# Editing a nanobody against a Saccharopolyspora DUF2188 protein

The target is a DUF2188 domain-containing protein from Saccharopolyspora, possibly just one domain of it: MSVLHVVPAERIGDGWKVVGADAAERRVPCQADAVEDACLELRYEGGEVVIHDLRGRVRDKRTVRPG

The starting binder is a 126-residue nanobody (VHH): QVQLQESGGGLVQAGGSLRLSCAASGGTFSRFAMAWFRQAPGKAREFAAGISSSGSSTDYEDSVKGRFTISRDNAKNTMYLQMNSLKPEDTAVYYCAANLFDGFSALRDESAYYYWGKGTQVTVSS

Co-folded model of the target and the binder:
């Protein structure tokens, strides 16, 4: 199962990141757009999007069904 | 995909030592903050020790400070917990946990950890 994490960027004001368990990552300006971007990435294979708050806590998870 | 496997648990006399290992696979280990949590019979799971992704920051629960040492070897994808001067109250299942967010306040917070091992039993006899 593929898992993507939506986490805050390292610096305040630098937005959010969509990250897999691998080293690859990308930046997105706001959390809502990062979540949407992560869900779209998983639209064919499916998986889970794990959404973290500003302190790093897991606050929500979204299951994406395979398309 | 990320898998965490604990090892090194067992039965030991009070005053003895054990070294726990947590081997990780299925991801880039050097990106994870890692921690050990423990759950004694009939009690809630509690933070024992945590370590940042680089290993530069560590945190310990007060009851283990000075006796336990957390460490990591990013080349071997393994985190360790050296447990010295063990007491019967250290008896618990010890869980390895990992997370992609590395903030200091998140090391103690169980809800920050998405990836979990199945646990290893440590039993300290008097």
């Amino acid at each position: 199962m593929s898992v993507l994490h939506v986490v805050p960027a390292e610096r305040i004001g630098d937005g959010w990141k969509v990250v897999g368990a691998d080293a690859a990552e990308r930046r997105v300006p706001c959390q809502a757009d990062a979540v949407e971007d992560a869900c779209l990435e998983l639209r064919y294979e499916g998986g889970e999007v794990v959404i973290h708050d500003l302190r790093g806590r897991v606050r929500d998870k979204r299951t994406v069904r395979p398309g | 995909q990320v898998q965490l496997q604990e090892s090194g648990g067992g039965l030991v006399q009070a005053g003895g030592s054990l070294r726990l290992s947590c081997a990780a696979s299925g991801g880039t280990f050097s990106r994870f903050a890692m921690a050990w949590f423990r759950q004694a019979p009939g009690k809630a799971r509690e933070f024992a020790a945590g370590i940042s992704s680089s290993g530069s920051s560590t945190d310990y629960e007060d009851s283990v400070k000075g006796r336990f040492t957390i460490s990591r070897d990013n080349a071997k994808n393994t985190m360790y917990l050296q447990m010295n001067s063990l007491k019967p109250e250290d008896t618990a299942v010890y869980y390895c946990a990992a997370n992609l967010f590395d903030g200091f306040s998140a090391l103690r917070d169980e809800s920050a950890y998405y990836y979990w091992g199945k646990g290893t039993q440590v039993t300290v006899s008097s």

The site spans several target strands and their neighbouring loops. The binder's CDR1 loop lies along the target's Ala21 to Glu25, while its CDR3 loop covers the strand surface around His5 and the loop from Arg55 to Val58. Residues are numbered sequentially along each chain, not by an antibody scheme.

Every structure and binding outcome here comes from computation, not from experiment. Each variant is built on and compared with the working design, the best one so far.

## G27M+L100V

In the binder, Gly27 of CDR1 only grazes the target's Ala21 and Asp22, while Leu100 of CDR3 rests against its His5.

Q: Does G27M+L100V leave predicted binding better or worse than in the starting design?

A: Better, and this becomes the working design. Met27 only brushes Ala21, but Val100 meets both His5 and Val19. The binder's Thr28 gains a hydrogen bond to the target's Asp22 backbone, and its Ser111 settles against Arg57. A shorter side chain at 100 may let the loops sit closer, though this variant cannot separate the two edits.

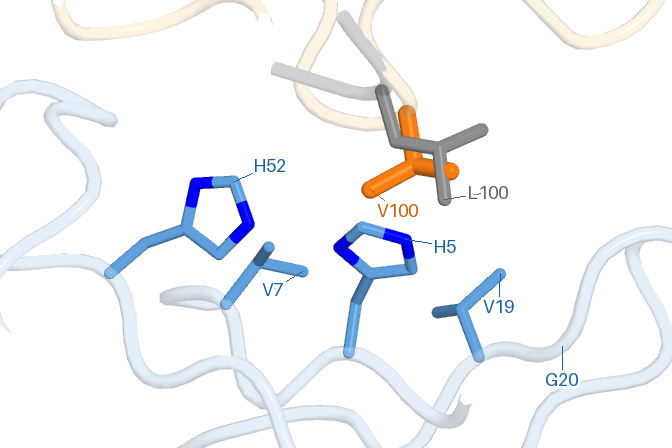
L100V, with the old side chain in gray, the new one in orange, and target residues His5, Val7, Val19, Gly20 and His52 in blue. These views use one predicted model apiece and draw its polar contacts as dashes; the text follows the consensus of the predictions, so the two can differ.

## Y114Q

The binder's Tyr114, in CDR3, lies across the target's Val3, His5, Val50 and Lys61 and hydrogen-bonds to Glu48.

Q: Which direction does predicted affinity move with Y114Q?

A: Sharply downward. The variant has no reliable pose, so its contacts cannot be read. Glutamine can form hydrogen bonds, but probably cannot replace a broad ring covering the strands.

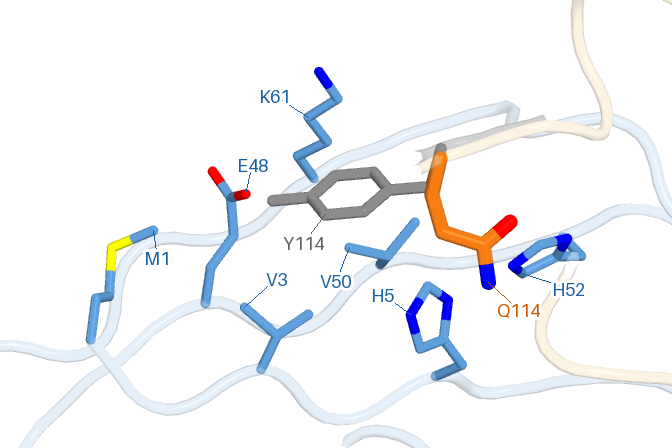
Y114Q overlaid on the working design's pose, near the target's Val3, His5, Glu48, Val50 and Lys61.

## N99D

The binder's Asn99, in CDR3, makes only glancing contact with the target's His52 and Gly56.

Q: If you tried N99D, what would you anticipate for modelled binding?

A: A steep decline, with no dependable placement on the target. Such faint original contacts do not explain this. Aspartate is nearly the same shape as asparagine, so its negative charge may be costly to bury or may disturb the loop.

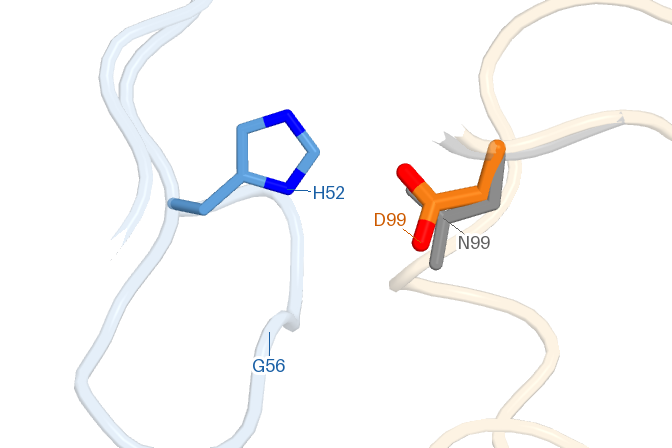
N99D overlaid on the working design's pose, near the target's His52 and Gly56.

## Y114I

The binder's Tyr114 offers a ring to the target's Val3, His5, Val50 and Lys61, and a hydroxyl to Glu48.

Q: What is your verdict on Y114I: tighter, looser or the same predicted binding?

A: Much looser, and the pose is uncertain. Isoleucine is hydrophobic but neither flat nor able to hydrogen-bond through its side chain, which suggests that greasiness alone is not enough here.

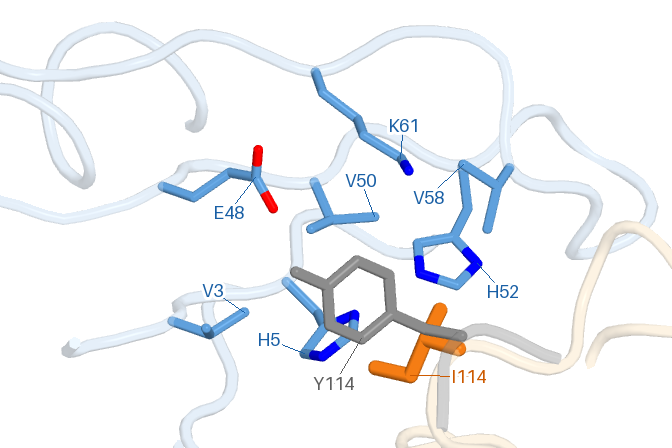
Y114I overlaid on the working design's pose, near the target's Val3, His5, Glu48, Val50 and Lys61.

## R31K+G103L

The binder's Arg31, in CDR1, touches the target's Ala23, hydrogen-bonds to its backbone and forms a salt bridge with Glu25. Gly103, in CDR3, has no lasting target contact.

Q: Would R31K+G103L be expected to bind better or worse than the working design?

A: Neither; about the same, so neither edit is kept. Lys31 still touches Ala23 but loses the hydrogen bond and salt bridge, while Leu103 finds no stable partner. Those polar contacts may contribute little, although the edits could be offsetting each other.

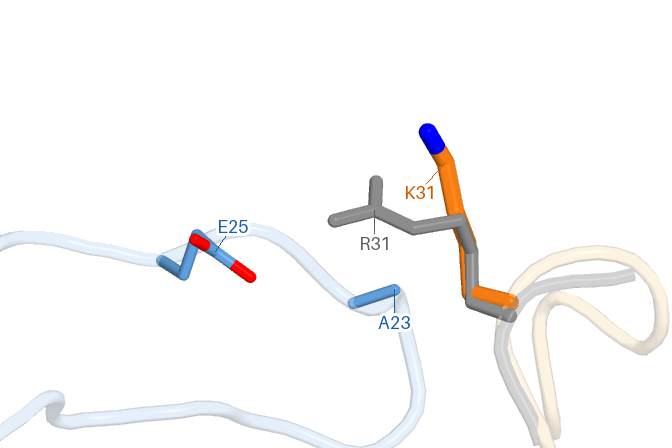
R31K beside the target's Ala23 and Glu25.

## V100A

The binder's Val100 sits against the target's His5 and Val19.

Q: Does V100A make the modelled association less stable?

A: No, stability is about the same, and Val100 stays. Ala100 keeps His5 but lets go of Val19, and the binder's Thr28 loses its hydrogen bond to Asp22. A small side chain seems sufficient here.

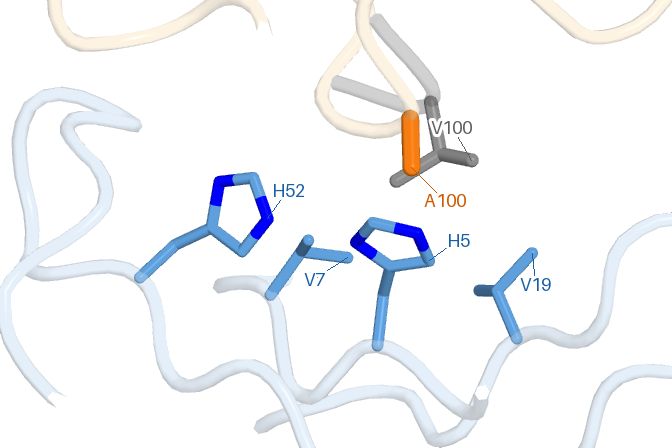
V100A among the target's His5, Val7, Val19 and His52.

## T28N

The binder's Thr28, in CDR1, forms a backbone-to-backbone hydrogen bond with the target's Ala21. It also bonds to the Asp22 backbone and nestles against Asp22 and Ala23.

Q: Does T28N leave predicted binding better or worse?

A: Neither; it looks about equal, and Thr28 stays. Asn28 reproduces these contacts, although the binder's Arg31 loses its hydrogen bond to Ala23. Either small polar residue apparently suits this backbone-rich patch.

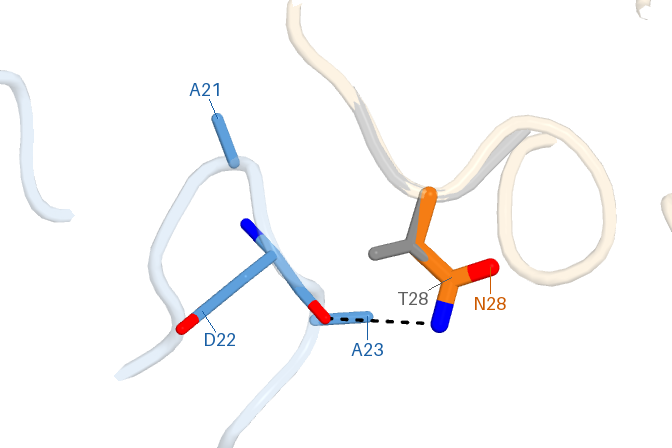
T28N beside the target's Ala21, Asp22 and Ala23.

## Y114H

The binder's Tyr114 spans the target's Val3, His5, Val50 and Lys61, with its tip bonded to Glu48.

Q: Which way does computed affinity move with Y114H?

A: Far downward, again without a trustworthy pose. Histidine is aromatic and can hydrogen-bond, but it is shorter and more polar. Together with glutamine and isoleucine, it suggests that this patch needs tyrosine's combination of reach, flat surface and hydroxyl.

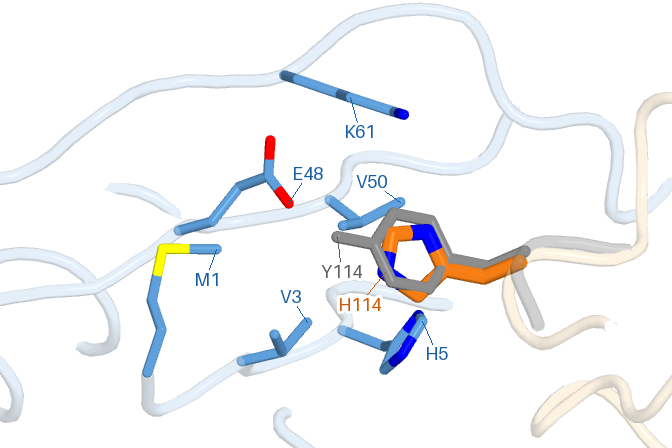
Y114H overlaid on the working design's pose, near the target's Val3, His5, Glu48, Val50 and Lys61.

## S111W

The binder's Ser111, in CDR3, leans on the target's Arg57 and shares a backbone-to-backbone hydrogen bond with Val58.

Q: What would you anticipate for predicted binding if you tried S111W?

A: A decline. Trp111 keeps both contacts, while the binder's Phe101 parts from the target's Arg55. The contacts give no clear cause, but the large, rigid ring may be awkward to accommodate.

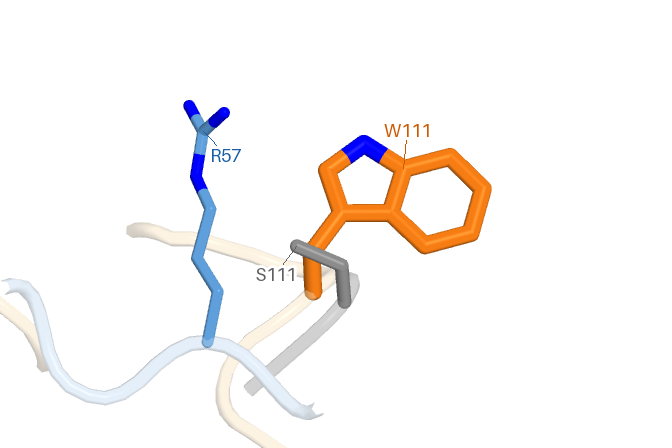
S111W beside the target's Arg57.

## V100L

The binder's Val100 contacts the target's His5 and Val19. This edit restores the starting leucine while retaining Met27.

Q: Is modelled binding tighter, looser or the same with V100L?

A: Looser. Leu100 reaches the same residues, but the binder's Thr28 no longer rests on Ala23, and Arg31 loses its hydrogen bond there. Since alanine is tolerated, leucine's extra bulk may be nudging CDR1 away. This reversal supports Val100's share in the first gain, while Met27's remains unknown.

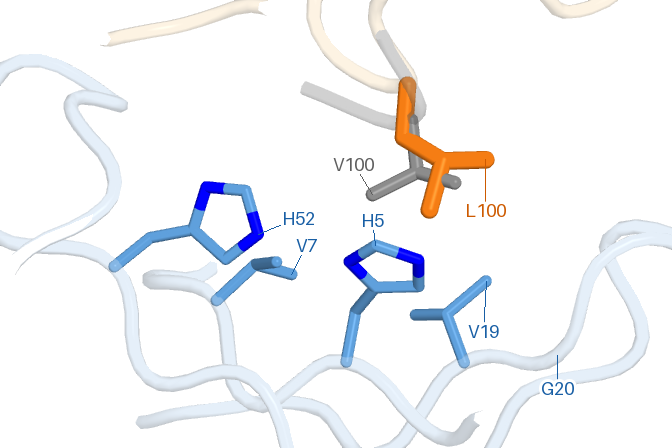
V100L among the target's His5, Val7, Val19, Gly20 and His52.

## S111N

The binder's Ser111 touches the target's Arg57 and pairs with the backbone of Val58.

Q: Would the S111N variant be predicted to bind better or worse than the working design?

A: Neither; about the same, so Ser111 stays. Asn111 preserves both contacts, as makes sense for a modest change at a position that hydrogen-bonds through its main chain.

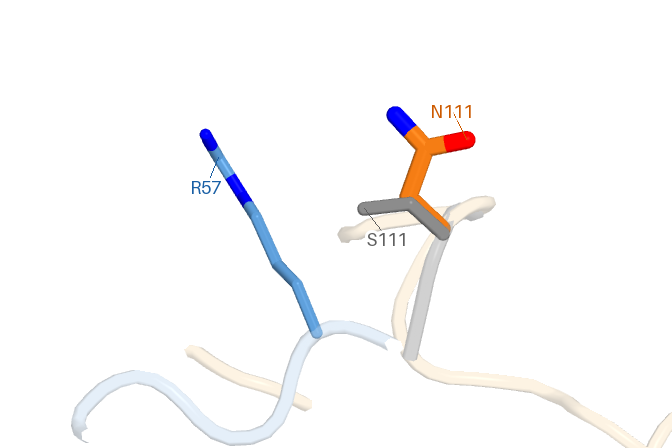
S111N beside the target's Arg57.

## F32L

The binder's Phe32, in CDR1, presses against the target's Ala21.

Q: Does F32L make the computed association less stable?

A: Yes, it becomes less stable. Leu32 holds no consistent target contact. The binder's Arg31 also loses its hydrogen bond to Ala23 and comes near the target's Lys17, another positive charge. The phenyl ring probably both reaches Ala21 and helps position CDR1.

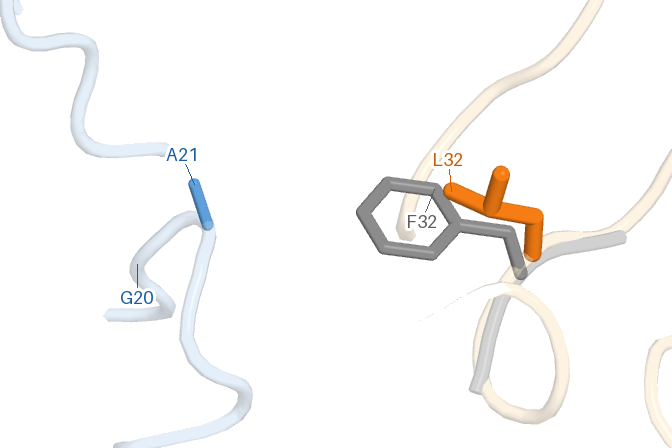
F32L beside the target's Gly20 and Ala21.

## S111M

The binder's Ser111 lies against the target's Arg57, its backbone bonded to that of Val58.

Q: Does S111M leave expected binding better or worse?

A: Neither; it looks about equal, and serine is retained. Met111 keeps both contacts. The binder's Phe101 loses Arg55, just as with tryptophan, so that loss alone is unlikely to explain tryptophan's decline. A flexible chain may simply fit more easily than a bulky ring.

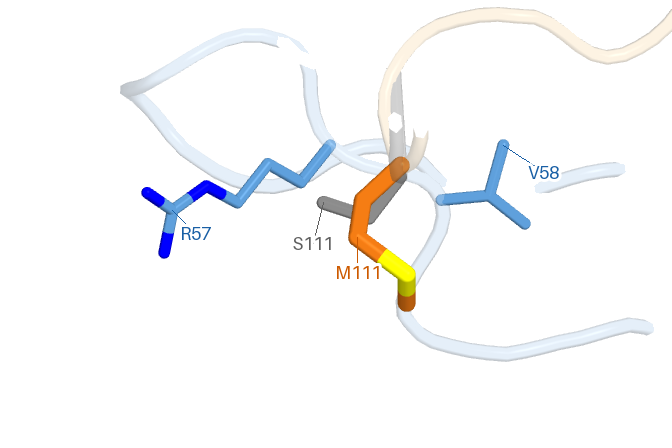
S111M beside the target's Arg57 and Val58.

## G103R

The binder's Gly103 has no side chain and no persistent contact with the target.

Q: In which direction does G103R move predicted affinity?

A: Upward, and Arg103 joins the working design. It hydrogen-bonds to the backbone of the target's Ala9 and Glu10 and lies against Glu10. Its length and hydrogen-bond donors probably let it engage a loop that leucine, tried alongside R31K, did not.

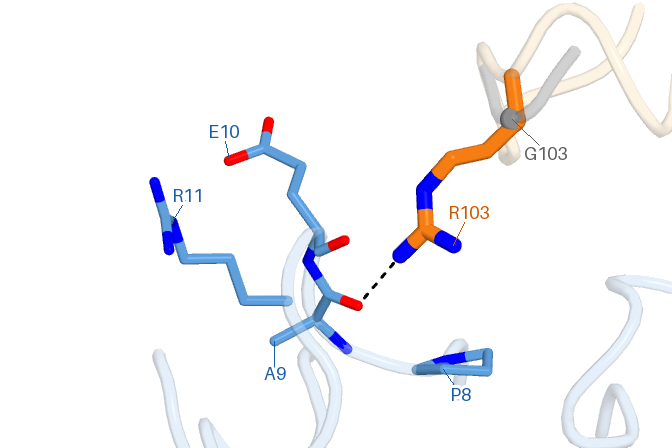
G103R beside the target's Pro8, Ala9, Glu10 and Arg11.

## N99S

In the current working design, the binder's Asn99 has no regular contact with the target.

Q: If you tried N99S, what outcome would you anticipate for computed binding?

A: An improvement, so Ser99 is carried forward. The contacts do not account for it: serine has no regular target partner either, and the binder's Arg31 loses its hydrogen bond to Ala23. Given the aspartate result, a small, uncharged residue may best support the shape of CDR3.

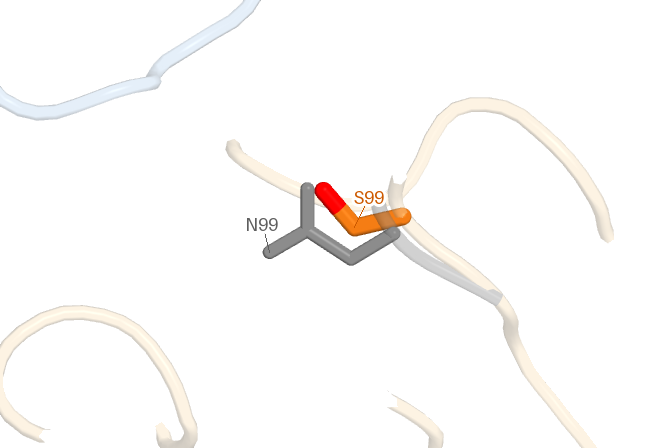
N99S, with no target residue close enough to be drawn.

## A112I

The binder's Ala112, in CDR3, only skims the target's His52, Gly56, Arg57 and Val58.

Q: What is your verdict on A112I: tighter, looser or the same predicted binding?

A: Tighter, and Ile112 is kept. It fits against Gly56, while the binder's Val100 regains a lapsed contact with Val19 and Phe101 picks up Val7. The larger hydrophobic side chain probably fills space beside the target's glycine and steadies CDR3.

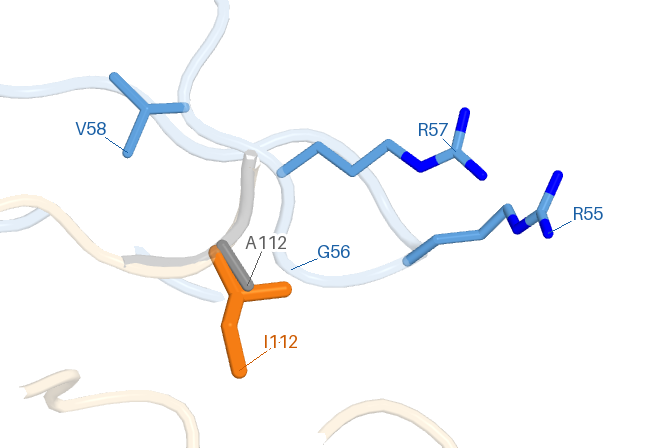
A112I beside the target's Arg55, Gly56, Arg57 and Val58.

## The resulting design

The best design overall carries G27M+N99S+L100V+G103R+A112I: QVQLQESGGGLVQAGGSLRLSCAASGMTFSRFAMAWFRQAPGKAREFAAGISSSGSSTDYEDSVKGRFTISRDNAKNTMYLQMNSLKPEDTAVYYCAASVFDRFSALRDESIYYYWGKGTQVTVSS

It is predicted to bind far better than the starting nanobody, and its interface is modelled with confidence.

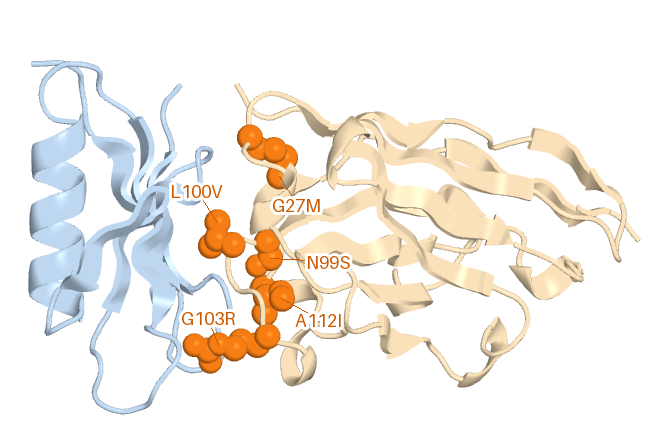
The whole final complex, with the target in pale blue, the binder in pale orange and the side chains that differ from the start as orange spheres.

## What this target wants from a binder

The predictions favor a CDR3 anchored by Tyr114, which covers the target's strands and bonds to Glu48. Around it, they favor a small hydrophobic residue at binder position 100 against His5 and Val19, isoleucine at 112 against Gly56, arginine at 103 reaching the Ala9–Glu10 loop, and small, neutral serine at 99.

Other modelled contacts come from binder residues that were never varied. Phe101 lies against the target's Val7, Pro8, Arg55 and Gly56, Asp109 forms a salt bridge with Arg57, and Tyr115 hydrogen-bonds to His5.

In CDR1, the predictions favor Phe32 against the target's Ala21 and accept threonine or asparagine at 28. Binder position 111, which pairs with Val58 through its backbone, accepts serine, asparagine or methionine.

The edits predicted to cost most are glutamine, isoleucine or histidine at 114 and aspartate at 99. Leucine at 32 or 100 and tryptophan at 111 are also disfavored.